Side-chain replacements in a minibinder against a Xanthomonadaceae response regulator

A helical leucine stands out at this site on the target, a response regulator from Xanthomonadaceae, offering a nonpolar surface with glutamates on either side. The binder is a 63-residue miniprotein. The structures are computed, and every change in binding described here is a prediction rather than a measurement.

Target sequence: MKAQLLFVDDEEALRSLMAEALADHGYEVTTAPNGREALLLLRSKRRFVIVITDFSMPEGVSGLDVIMEATRAQPEARLVVASGLSRSQLPPFPPAVTFVPKPYRLEQLVAAIEHGVPRDPHGIAPSGR

Starting binder sequence: EPPLTAAEAIDAYFRAKDLQEQGRFTERESRRFRRAGRRLGNPEARRQLLAIFDRLLAEAQAQ

In silico complex, binder last:
Amino acid sequence: MKAQLLFVDDEEALRSLMAEALADHGYEVTTAPNGREALLLLRSKRRFVIVITDFSMPEGVSGLDVIMEATRAQPEARLVVASGLSRSQLPPFPPAVTFVPKPYRLEQLVAAIEHGVPRDPHGIAPSGR
Amino acid sequence: EPPLTAAEAIDAYFRAKDLQEQGRFTERESRRFRRAGRRLGNPEARRQLLAIFDRLLAEAQAQ
């Protein structure tokens, strides 16, 4: 079963290219063109293992809103924010969010989603004995 | 010559935007990016990418 990935960005060409490129890396990619549609998907029965969102999006729902909803509705998802703003210009995010600066190459994004900060810093399962 | 991959197209998109922001996206650069973009296999994505290069050139010329 392919890992489910949500990619949120308002640029149609980038959504199309990213869907194709990440599918070639073995992901099943769902895209959303804005934050409002992303929230609908996050609140659905769909389960995502990775959520990638742009920070600055039109129509009043930002990457912060998407990340906060993903934290609540998709608690096991790895969360990535892409932004052209410096880290000091961004609001605080939950501690497990990975940032990728724009401009980026696909290889940088793939590295971030595959080698990013673990969701649980104590993620070794108890032995259960 | 092999088709342009989606990964290469993403890289080209960001490089073109970076050049435009630096004031270095000329008509010559636009032709180079469009020539590469025409090799993208997905026709819908190709059309969208080429339209972006045209937009970036128009914005650069208006400055």
């Amino acid at each position: 079963m392919k890992a489910q990935l949500l990619f949120v960005d308002d640029e149609e060409a980038l959504r199309s290219l990213m869907a194709e490129a990440l599918a070639d890396h073995g992901y099943e990619v769902t895209t959303a063109p804005n934050g409002r549609e992303a929230l609908l998907l996050l609140r659905s029965k769909r389960r995502f293992v990775i959520v990638i969102t742009d920070f600055s999006m039109p129509e009043g729902v930002s990457g912060l809103d998407v990340i906060m909803e993903a934290t609540r509705a998709q608690p096991e998802a790895r969360l990535v924010v892409a932004s052209g703003l410096s880290r000091s210009q961004l609001p605080p995010f939950p501690p497990a969010v990975t940032f990728v600066p724009k401009p980026y190459r696909l290889e940088q994004l793939v590295a971030a989603i595959e080698h990013g900060v673990p969701r649980d810093p104590h993620g070794i399962a108890p032995s259960g004995r | 010559e092999p088709p342009l991959t989606a990964a290469e197209a993403i890289d080209a998109y960001f490089r073109a935007k970076d050049l435009q922001e630096q004031g270095r996206f000329t008509e010559r650069e636009s032709r180079r990016f469009r020539r590469a973009g025409r090799r993208l296999g997905n026709p819908e994505a190709r059309r969208q990418l080429l339209a972006i290069f045209d937009r970036l050139l128009a914005e650069a010329q208006a400055q």

That leucine is target L17. At the start, binder helix 1 lies across it and reaches the target loop from K102 to R105, while binder helix 3 meets target E11, E12, A13 and S16.

The first design changes I to V at position 10 and Y to S at position 13, both in binder helix 1. The predicted effect is strongly negative. Valine keeps target L17 and M18 but loses L14, and serine only grazes L14 where tyrosine covered both it and target E11. The smaller side chains probably leave too much surface uncovered.

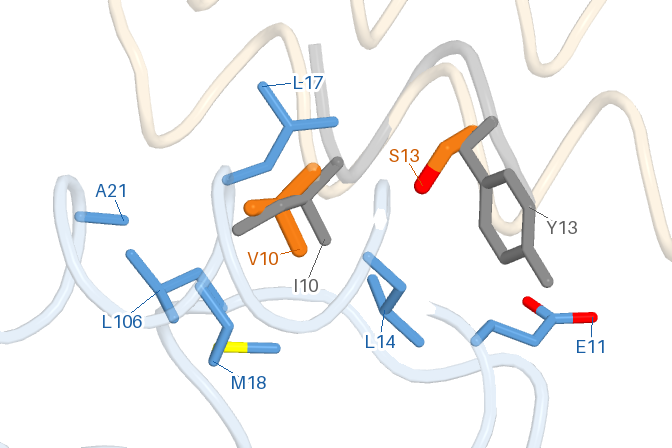
I to V at position 10 and Y to S at position 13, old side chains gray and new ones orange, with target residues including L14, L17 and M18 in blue. These views use one predicted model apiece and draw its polar contacts as dashes; the text counts only contacts that most of the models share.

Again from the start, A to V at position 6 is paired with A to P at position 45, and the predicted effect is positive. In helix 1, valine adds target L17 to the existing contacts with E20 and A21. In helix 3, proline rests against target S16, L17 and E20, a surface alanine hardly reached. Binder D11 also gains a salt bridge to target R105. Both replacements plausibly bury more of the leucine, and this becomes the best design so far.

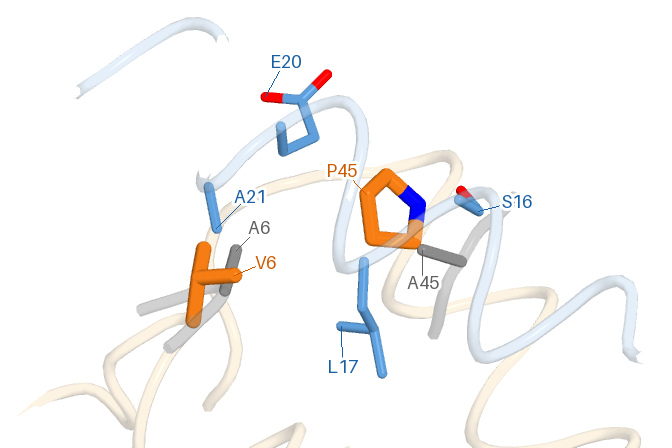
A to V at position 6 and A to P at position 45, beside target S16, L17, E20 and A21.

Next come A to L at position 9 and I to Q at position 10, with a strongly negative predicted effect. No reliable bound structure emerges, so the new contacts are unknown. Isoleucine lay against target L17, M18 and L106, a nonpolar patch that may suit an amide poorly, and the added leucine may crowd target L17.

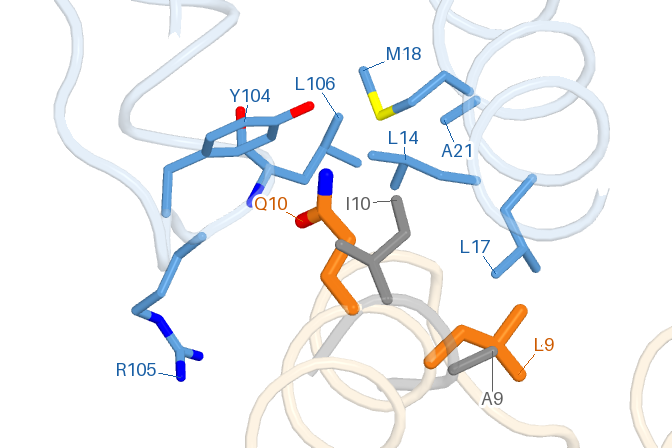
A to L at position 9 and I to Q at position 10, laid onto the earlier pose near target L17, M18 and L106.

With Y to L at position 13 and N to E at position 42, the predicted effect is strongly negative. Leucine keeps target A13 and L14 but loses E11. In the binder loop, a hydrogen bond to target E20 gives way to a close approach of like charges. Either change could contribute.

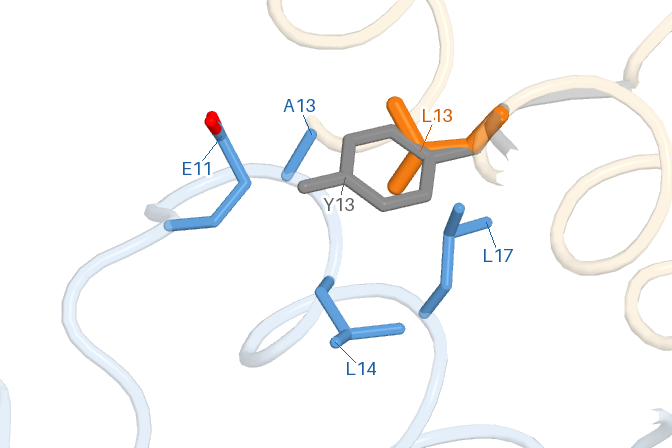
Y to L at position 13, with target E11, A13, L14 and L17.

Changing V to L at position 6 and Q to A at position 48 has a positive predicted effect. Leucine stays on target E20 and A21 but leaves L17. Alanine, in helix 3, stays on target E12 and A13 while losing S16 and the hydrogen bond to E12. These losses do not explain the gain, but both replacements carry forward.

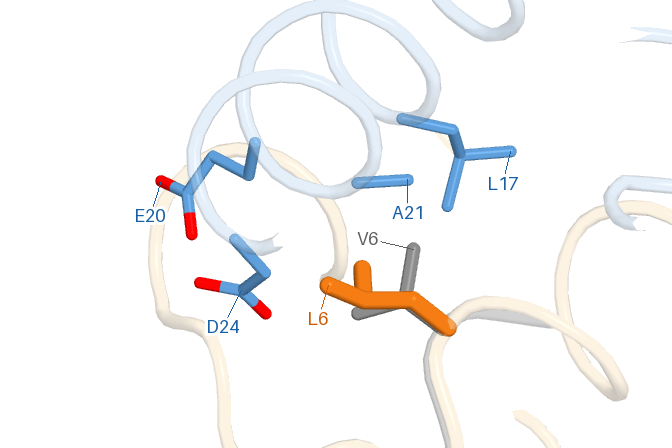
V to L at position 6, near target L17, E20, A21 and D24.

For R to F at position 47 with A to D at position 48, the predicted effect is negative. Phenylalanine finds target S16, L17 and E20, but arginine's salt bridge to target E12 is gone, and aspartate holds no lasting contact. Removing a positive charge and adding a negative one probably suits this acidic edge poorly.

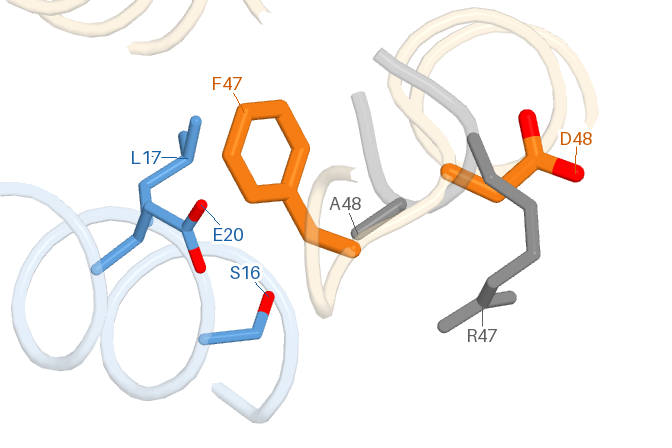
R to F at position 47 and A to D at position 48, with the old binder laid onto the new pose beside target S16, L17 and E20.

Another design combines A to S at position 7 with P to A at position 45. Its predicted effect is strongly negative. Serine keeps target L106 and adds a hydrogen bond to E107, whereas alanine loses target E20 and only brushes S16 and L17. The lost proline packing looks the likelier cause.

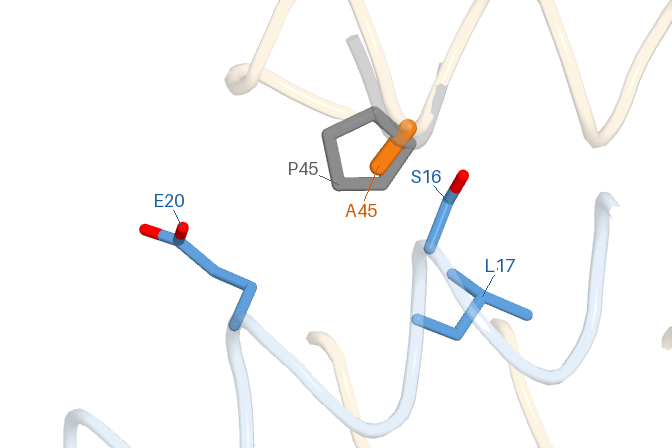
P to A at position 45, facing target S16, L17 and E20.

The predicted effect of L to K at position 6 with F to Y at position 14 is strongly negative. Lysine retains leucine's contacts and adds a salt bridge to target D24. Tyrosine, in helix 1, keeps target L14, P103 and Y104 but loses K102. Its hydroxyl may fit poorly against this loop, though lysine could share the cost.

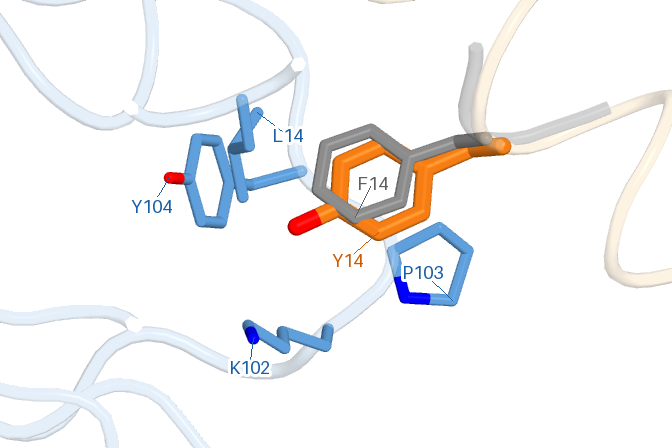
F to Y at position 14, among target L14, K102, P103 and Y104.

When Y to F at position 13 accompanies P to A at position 45, the predicted effect is negative. Phenylalanine covers target E11, A13 and L14 just as tyrosine does, while alanine retains only target S16. This again suggests that proline's contact with target L17 and E20 matters.

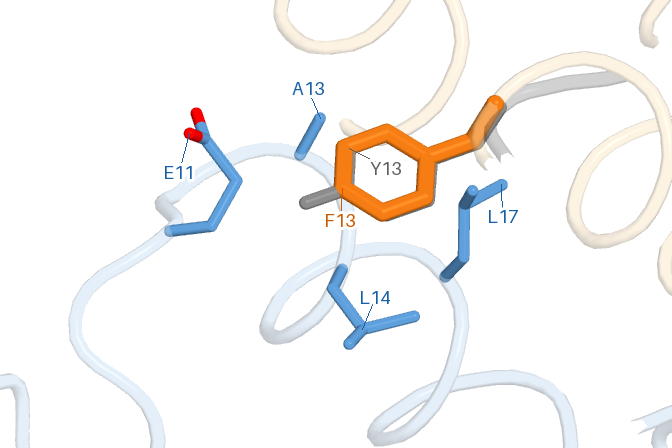
Y to F at position 13, beside target E11, A13, L14 and L17.

Pairing Y to F at position 13 with A to Q at position 48 gives a roughly neutral predicted effect. The ring keeps its contacts, and glutamine adds target S16. Unless the two changes cancel, neither the tyrosine hydroxyl nor the shorter side chain at 48 matters much, which hints that binder L6 supplied the earlier gain.

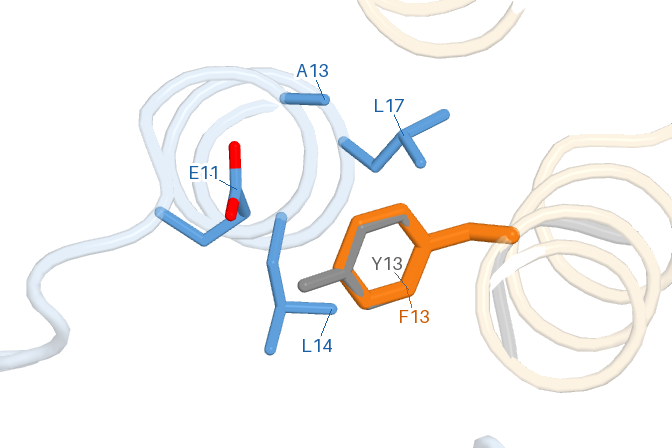
Y to F at position 13, with target E11, A13, L14 and L17 drawn.

A to L at position 9 and A to V at position 48 together have a strongly negative predicted effect. Leucine now presses on target L17, but valine loses target A13. Binder P45 also leaves target S16 and L17, and binder I52 leaves target E11. Added bulk, or valine's branching close to the backbone, may unseat helix 3.

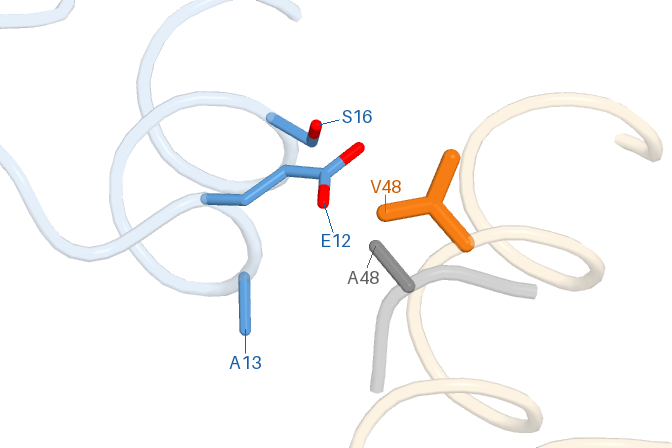
A to V at position 48, next to target E12, A13 and S16.

With A to S at position 7 and Y to F at position 13, the predicted effect is about neutral. Serine still touches target L106, and the ring still covers target E11, A13 and L14. Each replacement fared worse when paired with alanine at 45, which strengthens the case for proline.

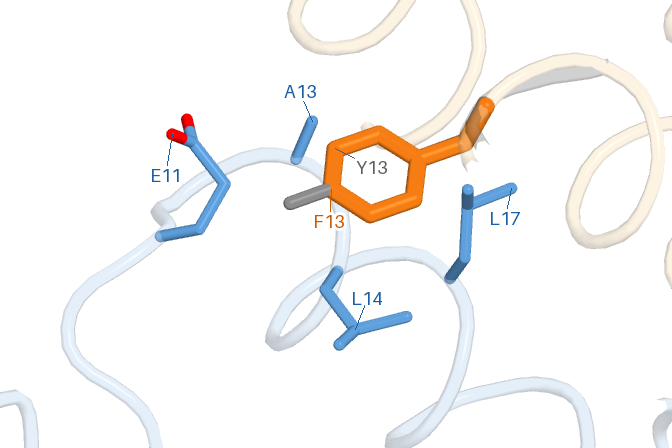
Y to F at position 13, shown against target E11, A13, L14 and L17.

Along helix 1, F to V at position 14 comes with K to H at position 17. The predicted effect is strongly negative. Valine reaches only target P103, giving up L14, K102 and Y104. Histidine loses just a glancing contact with target E11, so the missing ring probably accounts for most of the drop.

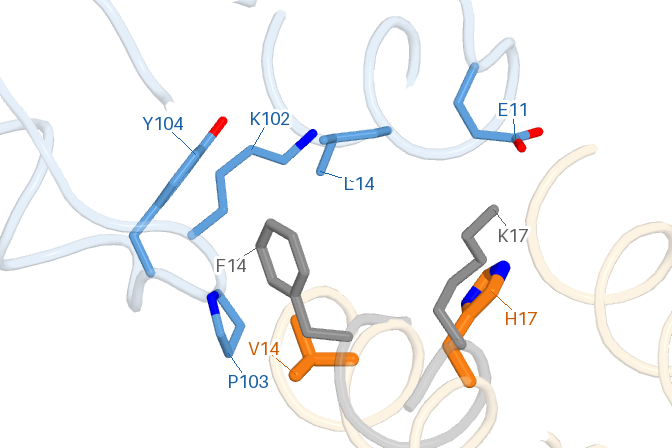
F to V at position 14 and K to H at position 17, near target E11, L14 and K102 to Y104.

For Y to N at position 13 with I to F at position 52, the predicted effect is positive. Asparagine trades tyrosine's broad packing for a hydrogen bond to target E11. From helix 3, phenylalanine covers target E11 and A13, as isoleucine did, and binder A9 regains target L17. The larger residue at 52 may complement the smaller one at 13, but their contributions cannot be separated. Both enter the best design so far.

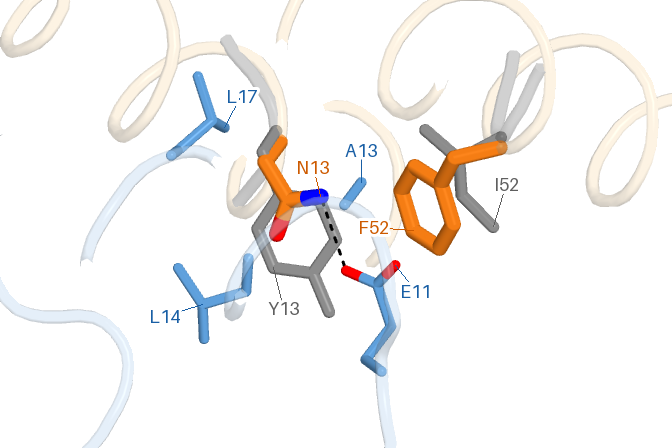
Y to N at position 13 and I to F at position 52, around target E11, A13, L14 and L17.

Changing F to Y at position 14 and L to F at position 49 yields a negative predicted effect. Tyrosine keeps all of phenylalanine's partners, and the new ring in helix 3 settles on target L17, which leucine scarcely reached. The contacts do not explain the loss, although a cost for burying the hydroxyl would fit both designs with tyrosine at 14.

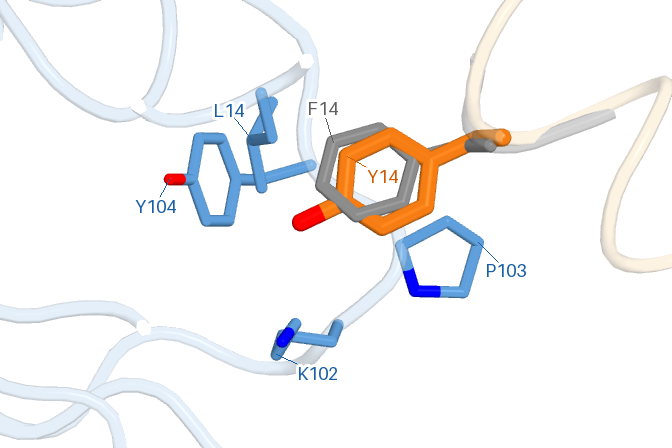
F to Y at position 14, beside target L14, K102, P103 and Y104.

The predicted effect of D to E at position 11 with N to E at position 42 is about neutral. The salt bridge to target R105 and the hydrogen bond to target E20 disappear. Position 11 now lies near target E107, and position 42 near target E20 and D24. These unfavorable contacts do not account for the tolerance, which suggests that leucine at 13 was the larger problem in the earlier design with glutamate at 42.

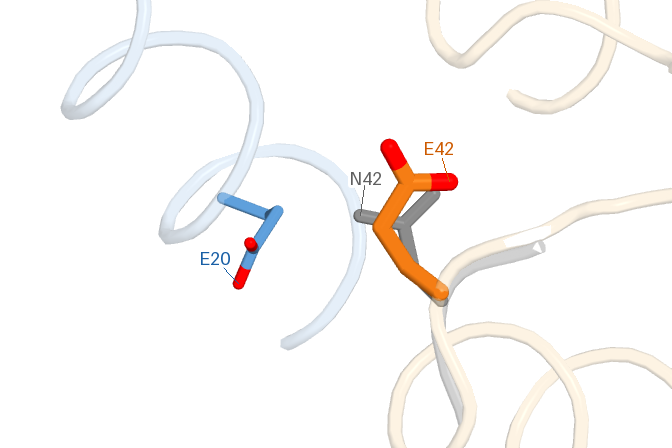
N to E at position 42, next to target E20.

Combining L to A at position 6 with D to E at position 11 makes the predicted effect negative. Alanine keeps target A21 but loses E20, while glutamate preserves the salt bridge to target R105. The shorter reach at position 6 is the more plausible cause.

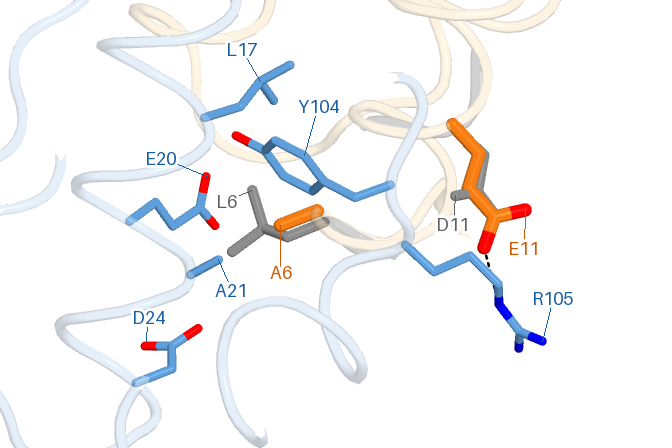
L to A at position 6 and D to E at position 11, with target residues including E20, A21 and R105.

The best design overall is the one that introduces N13 and F52, with L6, P45 and A48 carried forward. Relative to the start, the predicted effect is strongly positive, and the interface is modelled with confidence.

Final binder sequence: EPPLTLAEAIDANFRAKDLQEQGRFTERESRRFRRAGRRLGNPEPRRALLAFFDRLLAEAQAQ

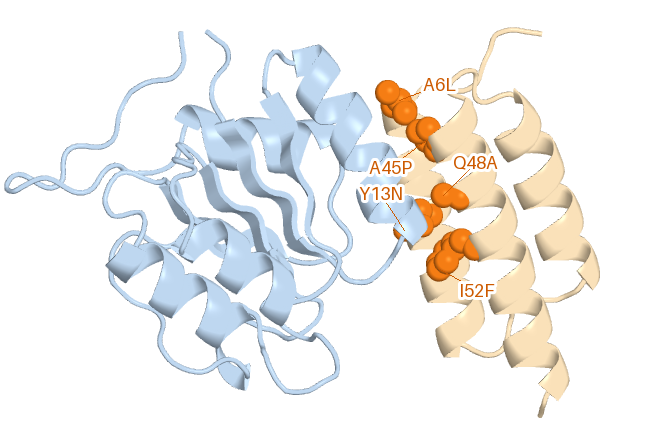
The whole final complex, with the target pale blue, the binder pale orange and side chains that differ from the start as orange spheres.

The predictions favor a binder that covers the surface around target L14 and L17 with well-fitted nonpolar side chains, although paired replacements make each position's role an inference. The interface appears to rest on binder F14 against target L14 and the K102 to Y104 loop, binder I10 against target L17, M18 and L106, binder P45 against target S16, L17 and E20, and binder L6 over target E20 and A21. At the acidic edge, the predictions favor binder N13 together with F52 around target E11, and binder R47 beside target E12, with alanine or glutamine at 48.

They disfavor designs with smaller or more polar residues at 10 and 14, alanine at 6 or 45, serine or leucine at 13, leucine at 9, and valine or aspartate at 48. An extra salt bridge or hydrogen bond at the rim is not predicted to make up for disturbed packing.